A serine at the tip of a helix, just after an aspartate, offers a binder both a hydroxyl and a backbone to hydrogen bond with. Around it lie several leucines and a scattering of polar and charged side chains. This is the site on our target, an anti-anti-sigma factor from Pseudomonadaceae, and our starting point is a 63-residue helical minibinder. Every structure and outcome here is a model's prediction, plausible but untested by experiment.

Target sequence: MFRLDHDSSAQPARMAIVGNLTIYEVRDAHAALLALLEAEERVPAWHLDLAAVEEIDSAGAQLLLALHKHLQQRGVQFAVHGHAAAAEELFELLHLHALLPGERQVPA

Starting binder: SLEEKEKRFKAEVNSLLEAYFNDGYGGKEDMIDMMVRLYKKIMDSDESDEDLREYFREIVKAQ

Here is the predicted structure of the unmutated complex.
């Protein structure tokens, strides 16, 4: 089961993926993401919260990489907020470090 | 085990191929790079990245 939640009034705006993001969900997830981004074209930065993800496969990671590149090409900031233990090993295996939480500000 | 590693690798590749060809998002070269990284990590391969990329490009072409 897949659900996309969002709060575009947050600073930065937040999107959250809840449940599964596997080959069985990516079509619906892709459509939901496109609809959200179209509705919120003026948002300058998104935090993606993956803490409620229960299962993800390589197809899910592929979608998230495509999301990241889409936003990057448009100058929209993107960062993962929220730790998804289910996704962490997969993202490390694929060297998709932009999708790992913890891109903290470097302390001064 | 090796058998479990091969099953995991094949499942992940099949998911990538299905998403790429059926849903139309993502780039082909990104998918191929993911296949190479999955193969090297899951199978503990020392094959060169370039040889693996060419192998997976041929598999993608055969779809």
């Amino acid at each position: 089961m897949f659900r996309l939640d969002h709060d575009s009034s947050a600073q930065p705006a937040r999107m959250a993926i809840v449940g599964n993001l596997t080959i069985y969900e990516v079509r619906d997830a892709h459509a939901a993401l496109l609809a959200l981004l179209e509705a919120e074209e003026r948002v300058p930065a998104w935090h993606l919260d993956l803490a409620a993800v229960e299962e993800i496969d390589s197809a899910g990671a592929q979608l998230l990489l495509a999301l990241h590149k889409h936003l990057q090409q448009r100058g929209v900031q993107f960062a993962v907020h929220g730790h998804a233990a289910a996704a962490e090993e997969l993202f490390e295996l694929l060297h998709l470090h932009a999708l790992l939480p913890g891109e903290r500000q470097v302390p001064a | 085990s090796l058998e479990e590693k091969e099953k995991r690798f094949k499942a992940e590749v099949n998911s990538l191929l299905e998403a790429y060809f059926n849903d139309g998002y993502g780039g082909k070269e990104d998918m191929i790079d993911m296949m190479v990284r999955l193969y090297k990590k899951i199978m503990d391969s020392d094959e060169s990245d370039e040889d693996l990329r060419e192998y997976f490009r041929e598999i993608v072409k055969a779809q």

The binder's first helix runs past that serine, target S58, while its second lies against target L93 and L94. All mutations are in the binder, and each variant is built on and compared with the best design so far, the incumbent.

With E12A in place, predicted binding is weaker than for the incumbent. E12, on the first helix, packs against target S58 and hydrogen bonds to both its side chain and its backbone. Alanine's methyl group cannot make such bonds, and the model finds no convincing placement for the variant.

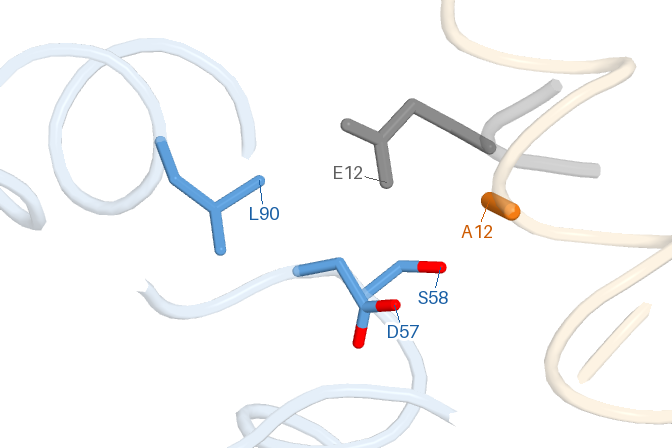
E12A beside target D57, S58 and L90, with the old side chain gray, the new one orange and target residues blue. Throughout, dashed lines are the polar contacts of just the one model drawn; some don't hold up in repeat predictions, and the text doesn't count them.

Versus the incumbent, the E12K variant is probably the weaker binder, and its pose is uncertain. Lysine has the reach that alanine lacks, but it donates hydrogen bonds where glutamate accepts them. Length alone does not seem to satisfy target S58.

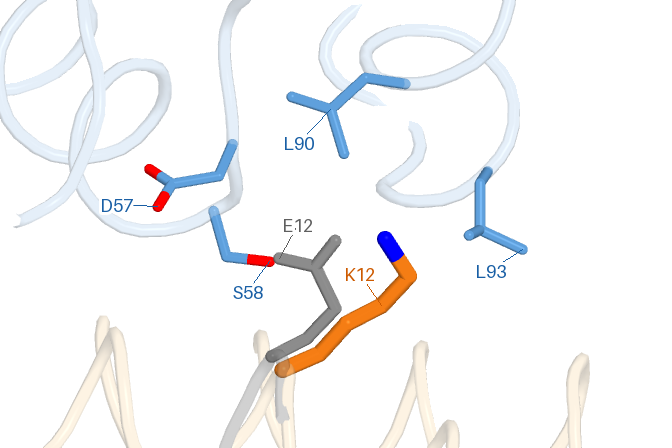
E12K with target D57, S58, L90 and L93.

E12S+N22L+D30N is predicted to destabilize the complex, which no longer has a well-defined arrangement. Serine may be too short to reach target S58, and asparagine lacks the charge for D30's salt bridge from the second helix to target K69. N22 only grazed target R27. The first two changes are the likelier culprits, but their effects cannot be separated.

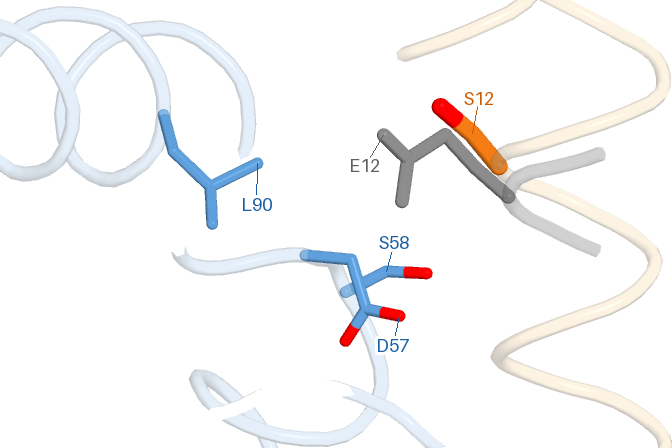
E12S near target D57, S58 and L90.

Y25G yields a binder expected to grip the target less firmly than the incumbent does. From the loop between the helices, Y25 nestles against target V26, H30, Q62 and L63 and hydrogen bonds to the backbone of A59. Glycine leaves nothing to fill that space and probably loosens the loop. No reliable pose emerges.

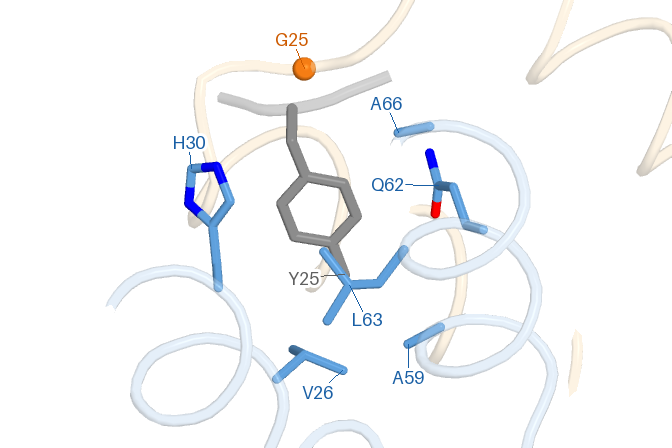
Y25G, overlaid on the earlier pose, among target V26, H30, A59, Q62 and L63.

With S15T+E18K in place, modelled binding is weaker and the docking is unclear. On the first helix, S15 hydrogen bonds to target D57 and E18 rests on target I23. Threonine keeps the hydroxyl but adds a branch that helices tolerate less well, while lysine reverses a charge. Either could be responsible.

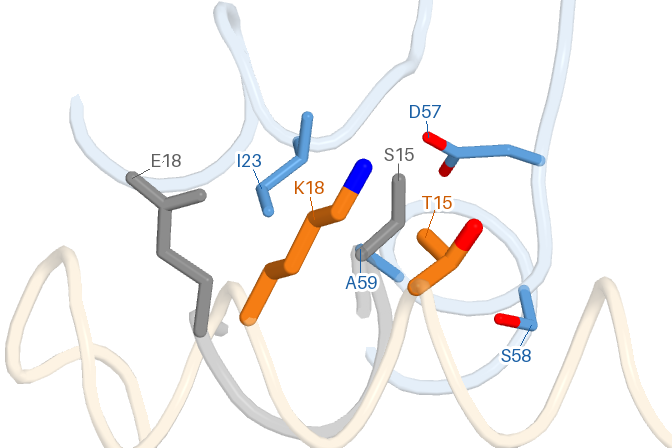
S15T+E18K facing target I23, D57, S58 and A59.

The S15L variant is probably about as good a binder as the incumbent. Leucine trades the hydrogen bond to target D57 for packing against D57 and I23, apparently an even exchange. Elsewhere, binder R37 picks up target L99, while binder D30 slips off target L65. The starting design stays.

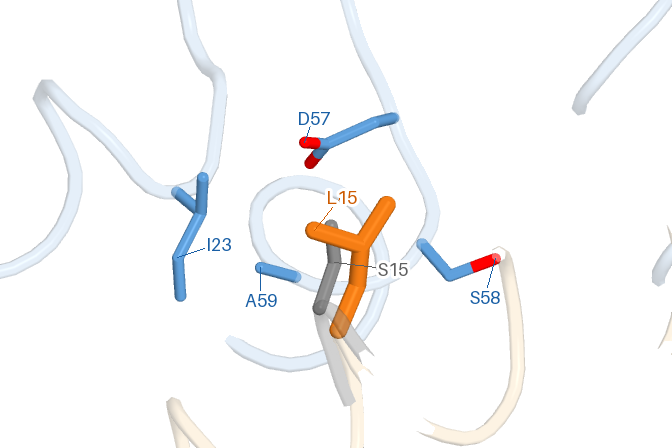
S15L with target I23, D57, S58 and A59.

D30Q destabilizes the modelled complex, leaving the binder's position in doubt. D30 packs on target L65 and K69 and pairs with the lysine's positive charge. Glutamine is longer and neutral, and since this mutation comes alone, it suggests that the salt bridge matters.

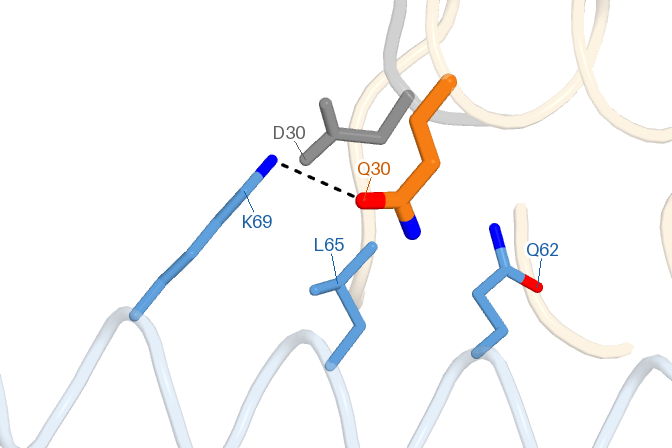
D30Q near target Q62, L65 and K69.

L16T+N22Y+Y25M yields a binder with a weaker predicted grip and no dependable pose. L16, on the first helix, lies against target S58 and Q62, and threonine offers less hydrophobic surface there. Meanwhile a bulky ring arrives near target R27, and a flexible chain replaces the loop's tyrosine. No single change can be blamed.

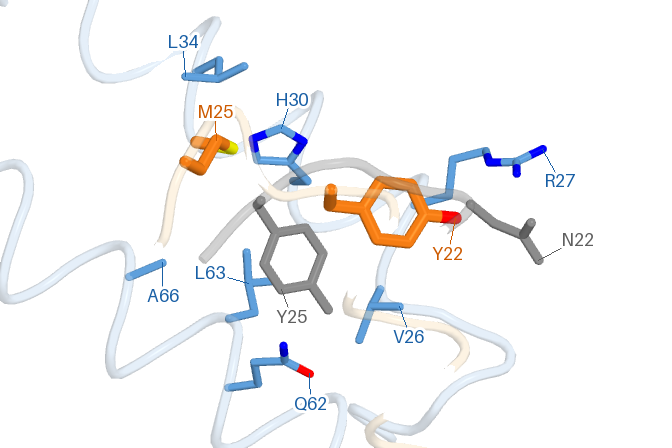
Y25M and N22Y, overlaid on the earlier pose, with target V26, R27, H30, Q62 and L63.

With L38M in place, predicted binding is about the same. Methionine, similarly sized and also hydrophobic, keeps the second helix's contact with target L94. Binder E12 gains a backbone hydrogen bond to target S58, while binder Y25 loses its contact with target V26 and its bond to A59. The mutation is not kept.

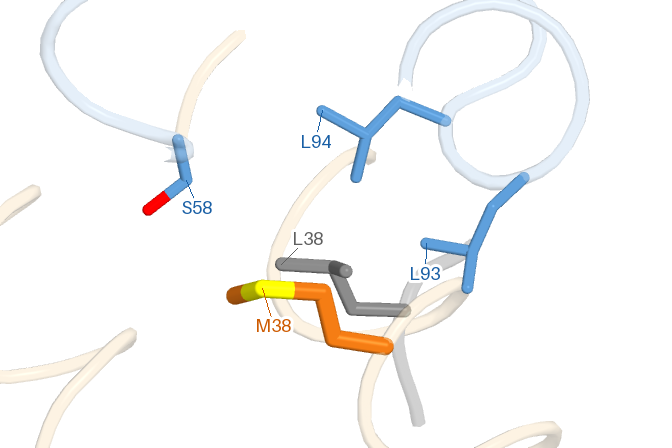
L38M beside target S58, L93 and L94.

Versus the incumbent, Y25M+M34D+R37K is probably the weaker binder, and the model cannot place it with confidence. M34, on the second helix, packs on target Q62 and L94, an unwelcoming spot for aspartate's charge. R37 lies on target L94 and H95 and hydrogen bonds to the histidine, which lysine may not reproduce. Y25M again has company, so its own effect is unknown.

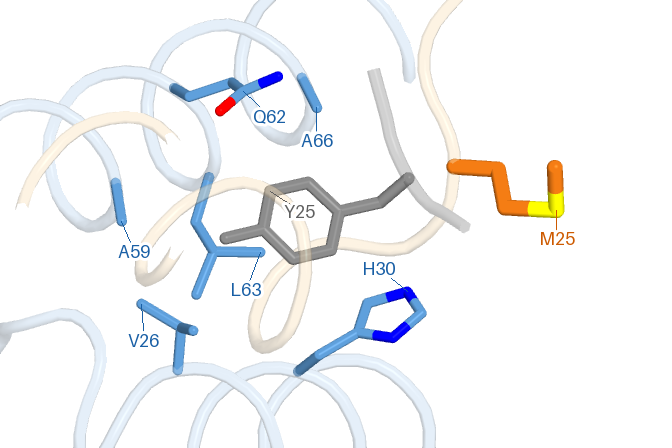
Y25M, overlaid on the earlier pose, with target V26, H30, A59, Q62 and L63.

L38F is predicted to destabilize the complex, and no clear binding mode remains. Leucine and methionine both fit against target L94, so hydrophobicity is evidently not enough. A rigid ring may be the wrong shape for the space.

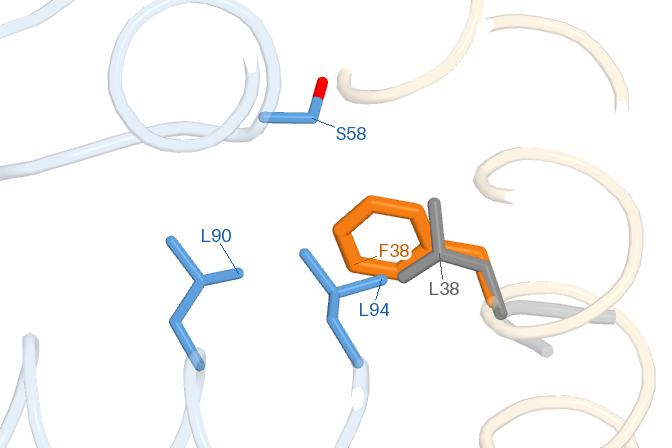
L38F near target S58, L90 and L94.

N22K+D23H yields a binder predicted to grip the target far more firmly. At the end of the first helix, D23's salt bridge with target R27 gives way to histidine packing against that arginine, and K22 puts a positive charge close by. The ring may suit arginine's flat surface, but losing a salt bridge and adding a like charge hardly explains so large a gain. The pair is carried forward as the new incumbent, with neither mutation tested alone.

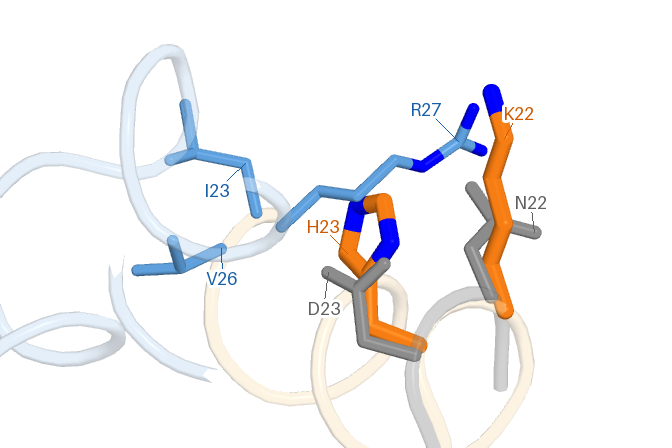
D23H and N22K with target I23, V26 and R27.

With K22D+M31H+L38I in place, predicted binding is far weaker, with no trustworthy pose. Aspartate looks like a better partner for target R27 than lysine, but any such benefit fails to show. M31, on the second helix, only brushed target Q62, though histidine could disturb the binder's own packing, and isoleucine changes the shape presented to target L94. The cause remains open.

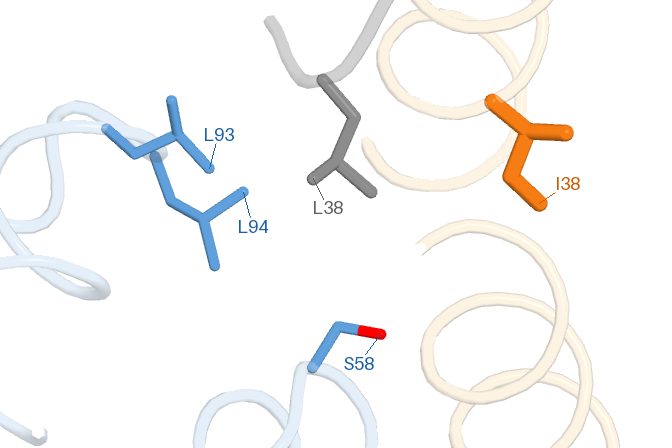
L38I, overlaid on the earlier pose, beside target S58, L93 and L94.

Versus the incumbent, the Y25V variant is probably the stronger binder. Valine gives up the hydrogen bond to target A59 but still touches V26, H30, Q62 and L63, and binder L16 gains a backbone hydrogen bond to Q62. Taken with the glycine result, this suggests the pocket needs filling, and that a compact side chain lets the binder settle better. This becomes the incumbent.

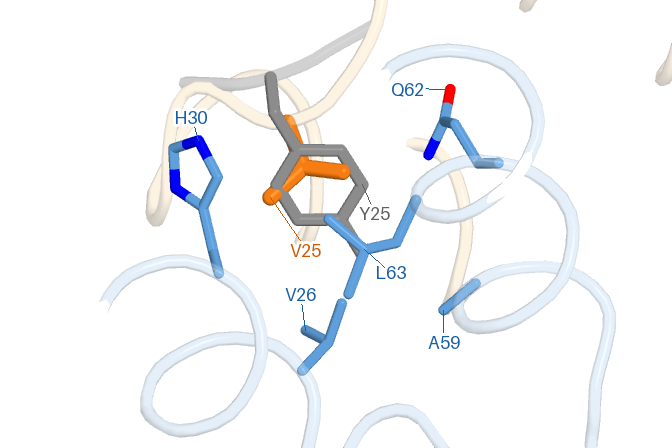
Y25V among target V26, H30, A59, Q62 and L63.

E18D+H23L+R37F destabilizes the predicted complex. D18 still meets target I23, and the leucine at 23 touches target V26 and R27, as histidine does in the incumbent. F37 packs on target L94 and H95 without arginine's hydrogen bond. The other losses lie farther off: binder S15 leaves target I23, L16 loses its bond to target Q62, and D30 stops packing on target K69.

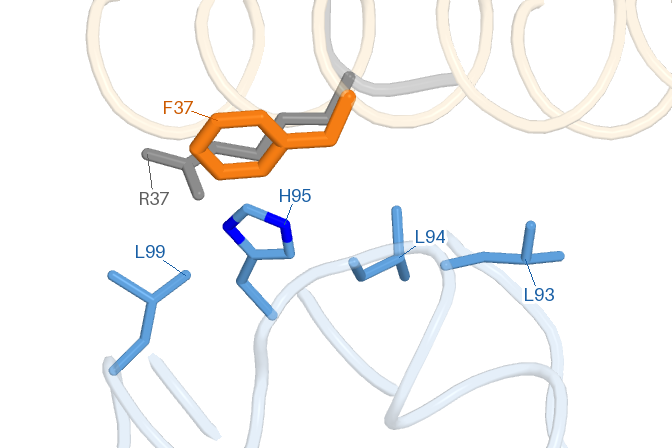
R37F against target L93, L94, H95 and L99.

H23L+R37F+K41R yields a binder with a looser expected grip. On the second helix, R41 keeps lysine's contact with target L93 and adds a hydrogen bond to H95. Binder R8 gains a salt bridge to target E89, and S15 bonds to target D57. Yet the same L16 bond and D30 packing disappear, casting suspicion on the shared mutations, H23L and R37F.

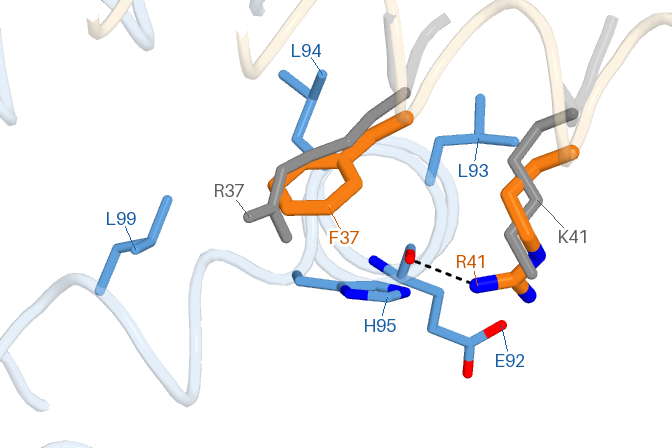
R37F and K41R with target E92, L93, L94 and H95.

With G27D+R37F+Y39A in place, predicted binding is stronger. F37 again lies on target L94 and H95, the loop's D27 just skims target Q62, and position 39 has no lasting target contact before or after. Binder S15 swaps packing on target I23 for a hydrogen bond to D57, and M34 leaves target L65. These shifts do not pinpoint the gain, but F37 is evidently acceptable here, making H23L the likelier problem earlier. All three mutations join the incumbent.

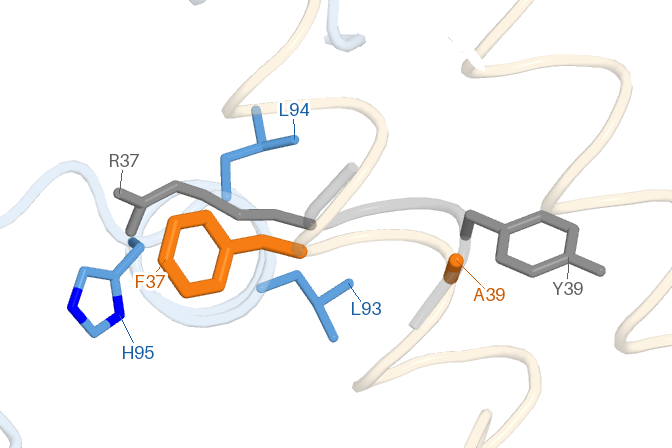
R37F and Y39A, shown with target L93, L94 and H95.

The E18L variant is probably an equally good binder. Leucine rests on target I23 just as glutamate does, suggesting that this contact needs side-chain carbons more than charge. The incumbent keeps E18.

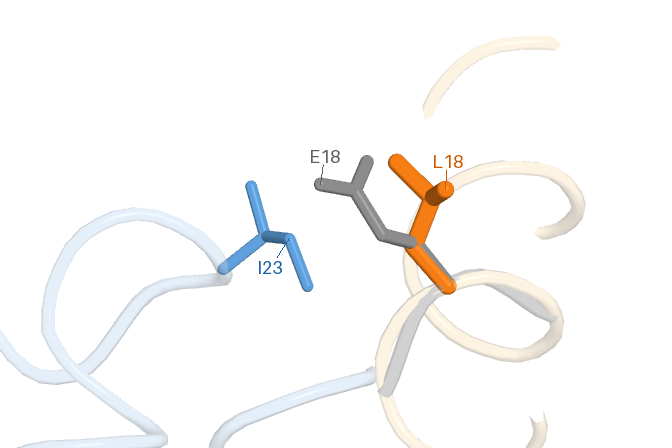
E18L next to target I23.

The best design overall is the start plus N22K+D23H+Y25V+G27D+R37F+Y39A. It has a confidently modelled interface and is predicted to bind far better than the original.

Final binder: SLEEKEKRFKAEVNSLLEAYFKHGVGDKEDMIDMMVFLAKKIMDSDESDEDLREYFREIVKAQ

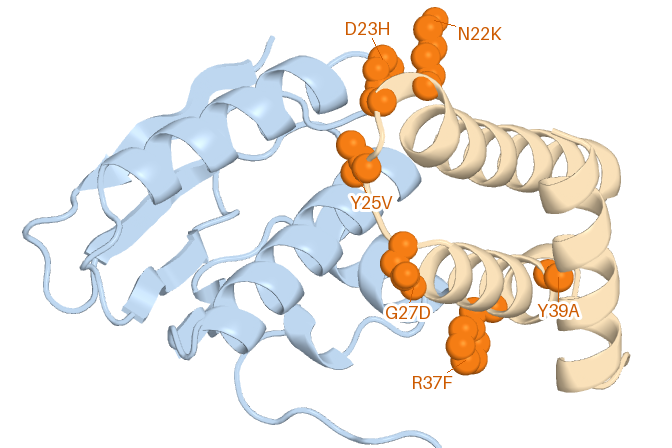
The final complex, with the target pale blue, the binder pale orange and side chains changed from the start as orange spheres.

So what does this target want? Along the binder's first helix, the predictions favor glutamate at 12 to hydrogen bond with target S58, backed by L16 against target S58 and Q62 and by A19 against target A59. Positions 15 and 18 are more forgiving, each accepting leucine near target I23. Beside target R27 they favor K22 and H23 together over the original asparagine and aspartate, despite the lost salt bridge.

In the loop, they favor a compact hydrophobic residue at 25, with valine filling the pocket of target V26, H30, Q62 and L63. On the second helix, they favor aspartate at 30 for target K69, and nonpolar surface over target L93, L94 and L96. M34, F37 and leucine or methionine at 38 provide that surface, along with K41 and I42 on target L93.

The predictions argue against alanine or lysine at 12, glycine at 25, glutamine at 30 and phenylalanine at 38. Leucine at 23 and aspartate at 34 also look risky, though they appear only alongside other mutations.